Q: How can a small protein grip a site made of a strand's backbone, greasy side chains and scattered charges? The target is subtype MYXAN CRISPR-associated protein Cas5, from Oscillatoriales.

Target sequence: MLLLKLKAPFAAFRPLQAGTFRATAPTISPTAAYGLLLNIAAIETRDWSKISKSATPMLKNLPNIEIAIANRIEPETAILFQQLHNVPVGNVKPEQWERTQGCKPNIKPVRREILVDFEAVIAVRCEMDLRSRILAGLEGEYNGDRYGLPFAGDNNFLFDTIEVLPAVAPLPWYSRIADDARPQRGVCRLTTWIDRTQSSQTVVETFAPISDPTVEPPDGAWTMLPRP

Starting minibinder, 89 residues: SRFDERVRNIARFILRLVLNDPEFREEFERNPSRDGPSVYYFRLIRPSRRGSRRRRGIEIYDIRVYRDPDTGRIVIQIERDGNTETFYF

Co-folded model of the target and the binder:
């Protein structure tokens, strides 16, 4: 089992949302962690031989990785309000143009939920060749071959560090819970699969951090990707 | 110091938000010098790490972002508790 510690000053892991409020999950999803690991290993995920105007399809023979996730520290959530002043947006009535100089008189705020001082651990189980490739990627072996930067969410959120962590400390692994389970502290929904070959079908499962931390993730914490 | 690192991390994060925002990029290409620069306003509200879990306060950062009309550089001004730090990019 390989352990990677992730650290970022700010992170946001968006579930599907509508409206002006943009919430975050309390941690990285298994699907996001999978993409991060492939990026570190410089493994191309897109099939460039079938480029289309609307989308680039995914490669079919991506490697198998089992992933479990824990926050090393309790998540801290902050609210970021954003609004624009003296910037023309939308339609402004003609009688208001002189006072606003083309700016919208009612500034529409955007609210974002973000994680602050994000620190998590990814547990990884995969074939030894892939494990070695990930370790080499962490040491910079593939910096010239990598596509893009590793993000803790969208491209607004960069990791400070991604490093190997020795397997010595118990962690509160996010483990699946039954749909009818009693309310638990830190319950969240995490995306465990995205089918990009069809109508954006998404598998989302309910997780909670285990109340008694363990060194090894429990069976219910593991997600196999790609989906069998 | 941890305070200086925290404010610097906020400035870098806000810079990325602004540079990735199509509205800011459009405004940045406009010539606003006659009427002054447009200003993006941000407010970051976070729990304080000081104190017990039962009595944690909040930290509020008021942030202004604009293009310096003299140099063309992006200015990020961060204010907390009456103290202001200014970053130029």

A: It has to supply backbone hydrogen bonds while covering nonpolar surface and accommodating polar groups. The starting binder pairs its first strand with the target's I79 to Q83 and lays its first helix over the target's F10 and N156. Every structure and binding effect here is a computed estimate, and none is measured. Each variant makes swaps in the parent, the best binder so far.

Q: Evaluate R16→Q with R46→Q: better, worse or equivalent?

A: Equivalent, by prediction, so the parent stays. On the first helix, position 16 loses its hydrogen bond to the target's N156 backbone. On the strand, position 46 loses salt bridges to the target's E76 and D117. A new bridge from binder D21 to target R112 may compensate.

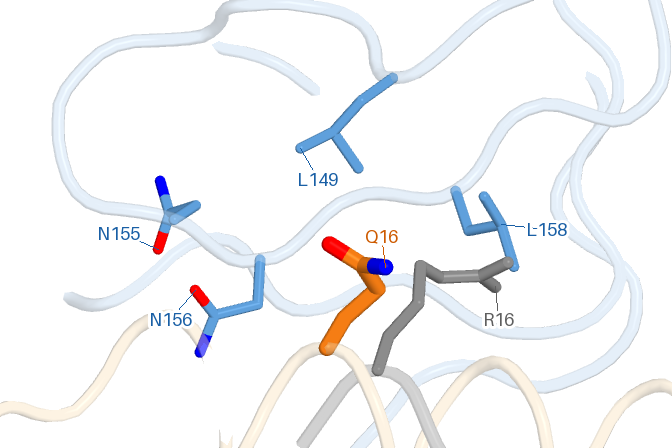
R16→Q near target N156 and L158, with the old side chain gray, the new one orange and target residues blue. These views use one predicted model apiece and draw its polar contacts as dashes; the text goes by what most predictions agree on, which may be fewer bonds.

Q: Would I10→Y with R49→I change binding?

A: Yes, it is predicted to weaken, and both swaps are dropped. The helix tyrosine rests against the target's F10, which isoleucine only grazes. Loop position 49, however, gives up salt bridges to the target's E76 and D117 and finds no lasting partner. Either swap could be responsible.

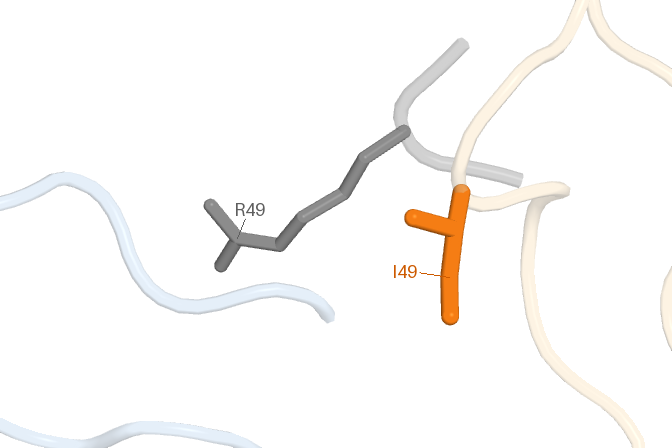
R49→I, with the old binder laid onto the new pose and no target residue close enough to draw.

Q: Is I14→R with E27→S bad news for binding?

A: Yes, predicted binding suffers badly, and the parent stays. The variant has no reliable placement on the target. In the parent, I14 brushes the target's L80, and E27, on the second helix, has no steady partner. Putting a charge at a nonpolar helix position may disturb packing.

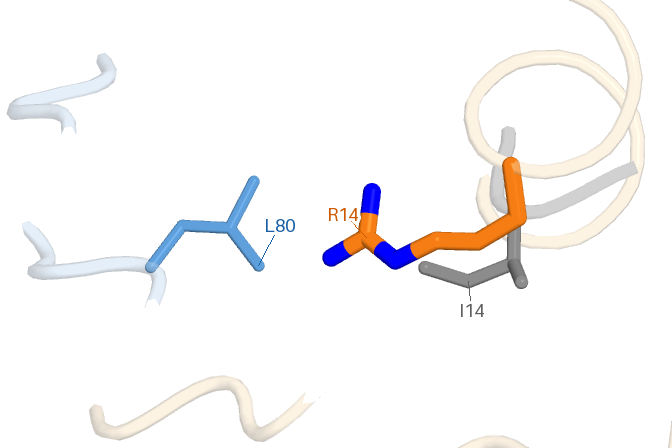
I14→R beside target L80.

Q: How do I14→W and F42→W rate?

A: Far worse in the model, so neither is kept. Again no dependable complex emerges. The parent's I14 lies near the target's L80, and its strand residue F42 lies against that leucine and Q82. Two tryptophans may overcrowd this region.

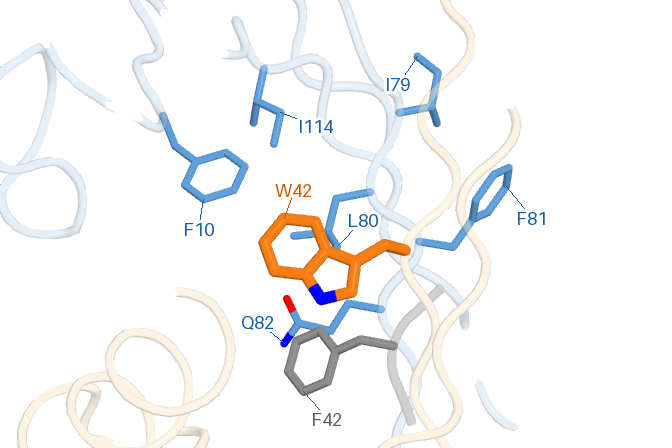
F42→W near target L80 and Q82, with the variant laid onto the earlier design's pose.

Q: Would E23→Y with P47→N bind any differently?

A: Essentially no differently, as predicted, and the parent stands. Helix position 23 trades contact with the target's L84 for a graze of V87, while loop position 47 loosens from the target's E76. Binder R49 also loses its salt bridges, so their loss alone may not explain the I10→Y, R49→I result.

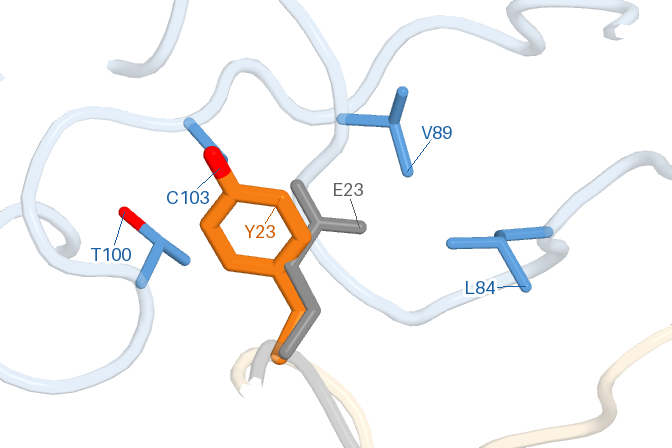
E23→Y near target L84 and V89.

Q: Honestly, do S38→L and F42→W hurt?

A: Yes, computed binding falls, and both are discarded. At the start of the strand, leucine only skims the target's H85 to V87, much as serine does. Tryptophan keeps phenylalanine's partners, target L80 and Q82, but binder N20 loses its hydrogen bond to target N156. The extra bulk may displace the helix.

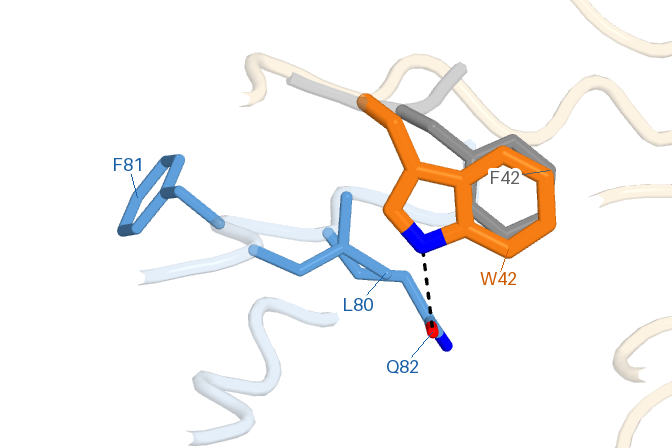
F42→W with target L80, F81 and Q82.

Q: R43→M with I45→V: better, worse or equivalent?

A: Equivalent in the prediction, leaving the parent unchanged. These strand positions keep their backbone hydrogen bonds to the target's F81 and I79, and both new side chains touch that phenylalanine. Backbone pairing can accommodate different side chains, which may explain the tolerance.

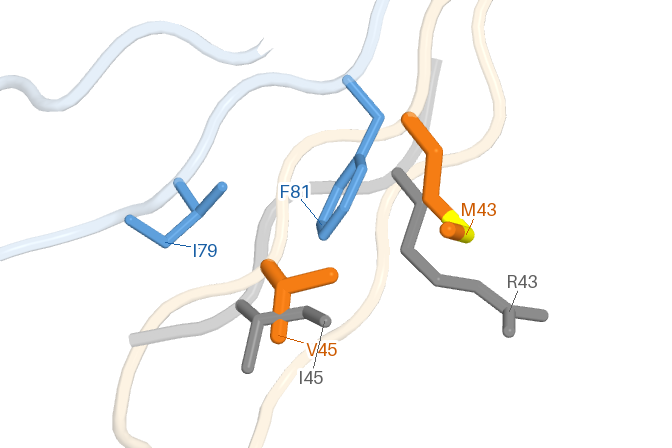
I45→V and R43→M beside target I79 and F81.

Q: Would R43→L with L44→Q alter binding?

A: Yes, it is predicted to strengthen, and this variant becomes the parent. The strand pairing slips by one residue. Position 43 leaves its backbone bond with the target's F81 and sets leucine against L80. Position 44 leaves that target leucine and pairs with the backbone of I79.

Neighboring side chains on a strand point opposite ways, so moving the leucine plausibly changes which face meets the target's greasy patch. In the shifted pose, binder R6 also gains salt bridges to target E76 and D117.

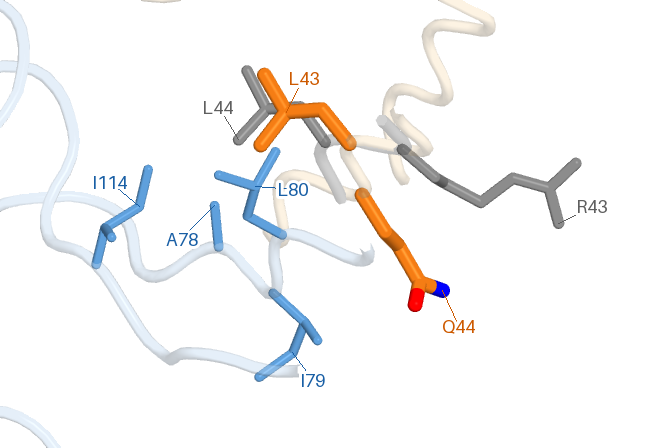
L44→Q and R43→L near target I79 and L80, with the old binder laid onto the new pose.

Q: Are N9→D and Y40→T bad news?

A: No, the predicted effect is neutral, and neither is adopted. Helix position 9 keeps the target's P9 and adds F10. On the strand, threonine retains tyrosine's backbone pairing with target Q83 and contact with H85, adding a hydrogen bond to the histidine. The extra contacts bring no clear benefit.

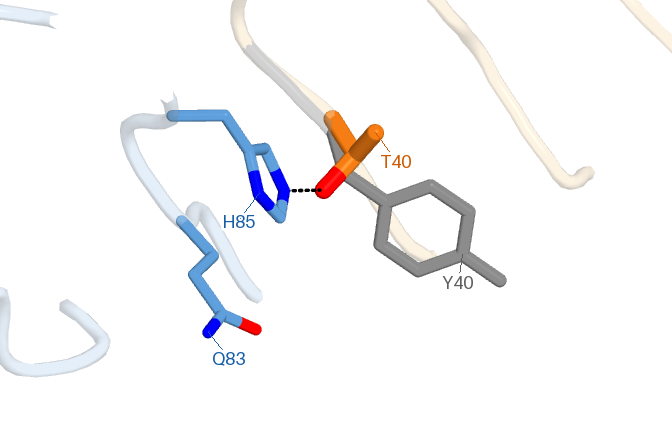
Y40→T beside target Q83 and H85.

Q: What is the verdict on F24→Y with L43→Q?

A: A worse binder by prediction, so the parent remains. The pose shifts, and position 24 on the second helix leaves the target's L84 for L80, Q82 and a hydrogen bond to R112. Position 43 abandons target L80 and pairs with I79, while binder N20 loses its bonds to target N155 and N156. Polar glutamine may hold the strand's alignment less well than leucine.

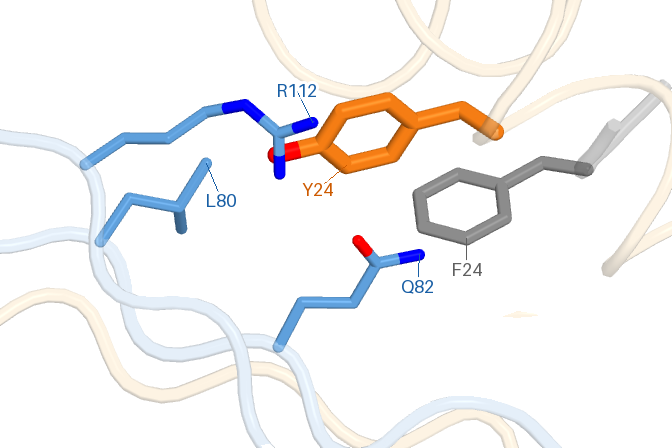
F24→Y with target L80, Q82 and R112, the old binder laid onto the new pose.

Q: Would F42→L with L43→F make a difference?

A: Essentially none is expected, and the parent is retained. Position 42 still pairs with and lies against the target's F81. Phenylalanine at 43 keeps target L80 and reaches F10 and A78. Both positions apparently accept either nonpolar side chain.

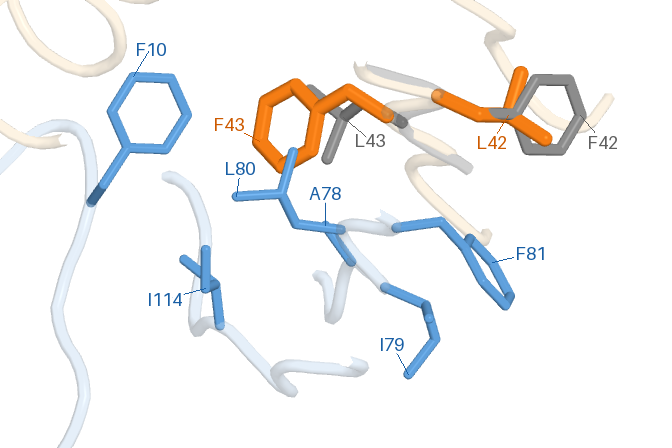
L43→F and F42→L among target F10, A78, L80 and F81.

Q: Does binding suffer with I10→F and G36→N?

A: Yes, in the model it does, so both are dropped. Helix position 10 still touches the target's F10, while loop position 36 loses its light contact with target N86. The pose shifts, separating binder R6 from target E76. A larger ring or the loss of glycine's flexibility could be the cause.

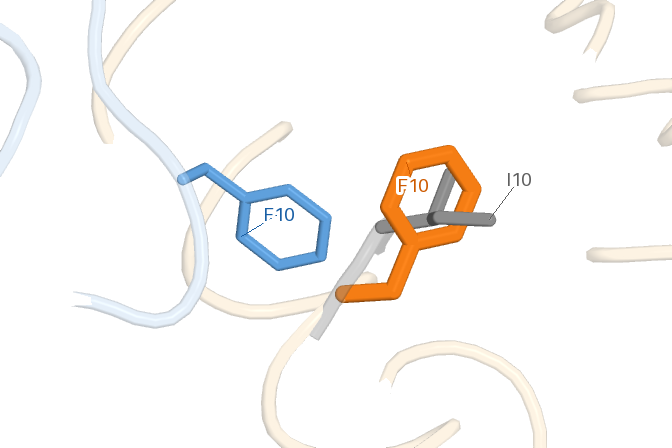
I10→F beside target F10.

Q: Evaluate Q44→N with R46→P.

A: Predicted binding is worse, and the parent stays. Position 44 still pairs with the target's I79. Proline touches target T77 and A78, but it has no backbone NH, and arginine's backbone bond to T77 disappears. That may loosen the strand's end: the pose shifts and binder R6 loses its salt bridges.

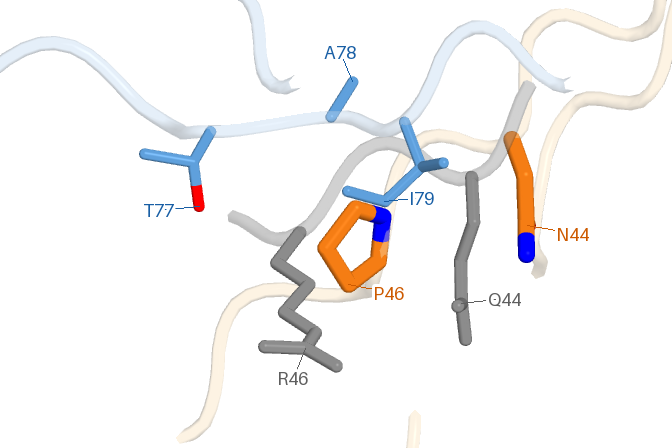
R46→P and Q44→N along target T77, A78 and I79.

Q: Would F13→L with E27→F change the grip?

A: Yes, it is predicted to tighten, and this variant becomes the parent. On the first helix, leucine keeps the target's F10, N156 and F157 but releases L80 and I114. On the second, position 27 moves from target P88 to L84 and V87, nonpolar partners that suit phenylalanine. Binder R16 gains a hydrogen bond to the target's N156 backbone, and binder Y41 gains one to Q82. A closer helix fit and more buried greasy surface may both contribute.

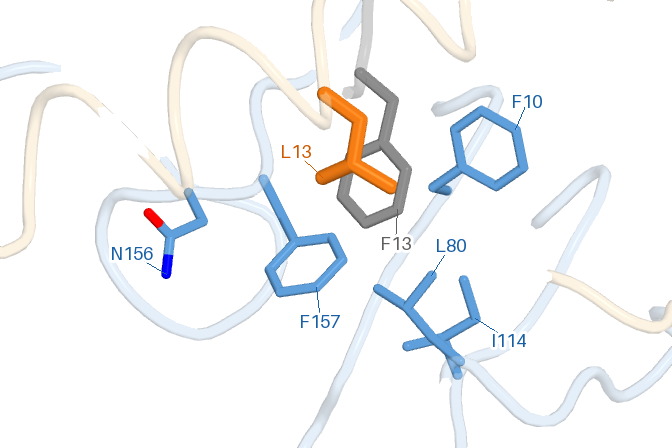
F13→L among target F10, L80, I114, N156 and F157.

Q: Are L17→Q and R46→K bad news?

A: Yes, modelled binding drops, and neither is kept. Helix position 17 still touches the target's N156, and strand position 46 still pairs with T77, so the direct contacts explain little. Elsewhere, the new hydrogen bonds from binder R16 and Y41 vanish, as does a salt bridge from binder E23 to target K108.

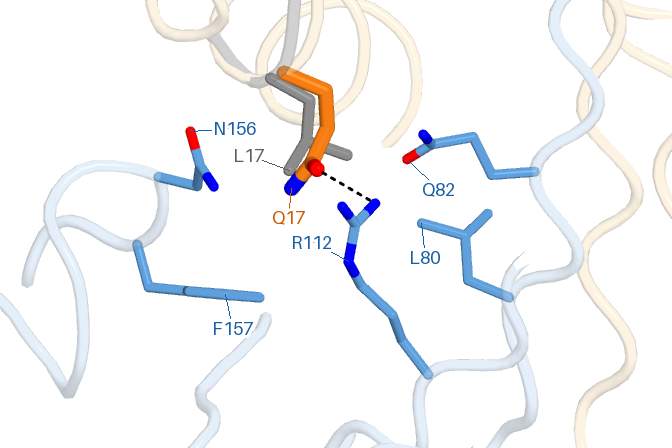
L17→Q near target L80, N156 and F157.

Q: L13→Y with L17→A: better, worse or equivalent?

A: Far worse, by prediction, so the parent holds. Tyrosine keeps the target's N156 and F157 but exchanges F10 for L80, and alanine hardly reaches that asparagine. Binder F27 also lifts off target L84. Enlarging one helix side chain while shrinking its neighbor may spoil the fit.

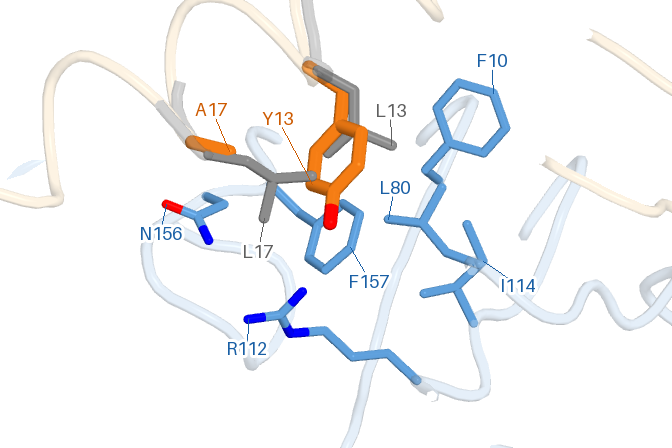
L13→Y and L17→A near target F10, L80, N156 and F157.

Q: Which design is best overall?

A: The one carrying R43→L, L44→Q, F13→L and E27→F. It is predicted to bind far better than the start, with a confidently modelled interface.

Final sequence: SRFDERVRNIARLILRLVLNDPEFREFFERNPSRDGPSVYYFLQIRPSRRGSRRRRGIEIYDIRVYRDPDTGRIVIQIERDGNTETFYF

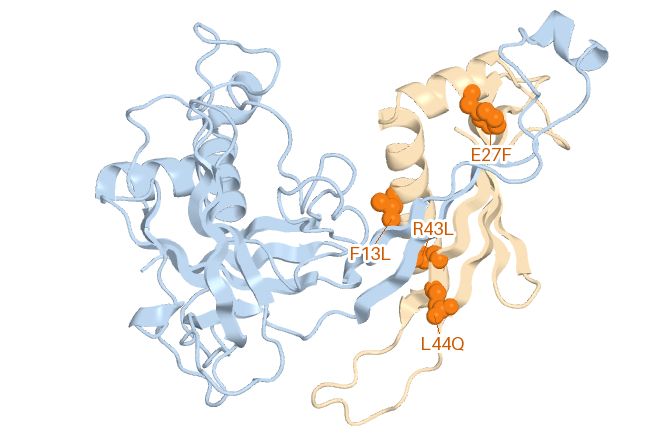
The final complex, with the target pale blue, the binder pale orange and side chains that differ from the start as orange spheres.

Q: What does this target want from a binder?

A: The predictions favor a strand whose positions 38, 40, 42, 44 and 46 pair with the target's backbone from H85 to T77. Binder position 43 suits leucine or phenylalanine against target L80, next to a polar Q44.

On the first helix, they favor leucines at 13 and 17 by the target's F10, F157 and N156 patch, with binder R16 and N20 supplying hydrogen bonds around N156. The second helix covers target L84 and V87 with phenylalanines at 24 and 27. Binder R6 and E23 add salt bridges to target D117 and K108.

They disfavor variants with aromatics at 10, arginine or tryptophan at 14, tryptophan at 42, glutamine or alanine at 17, glutamine at 43, or proline at 46. Every swap comes with a partner, so these preferences for individual positions remain inferences.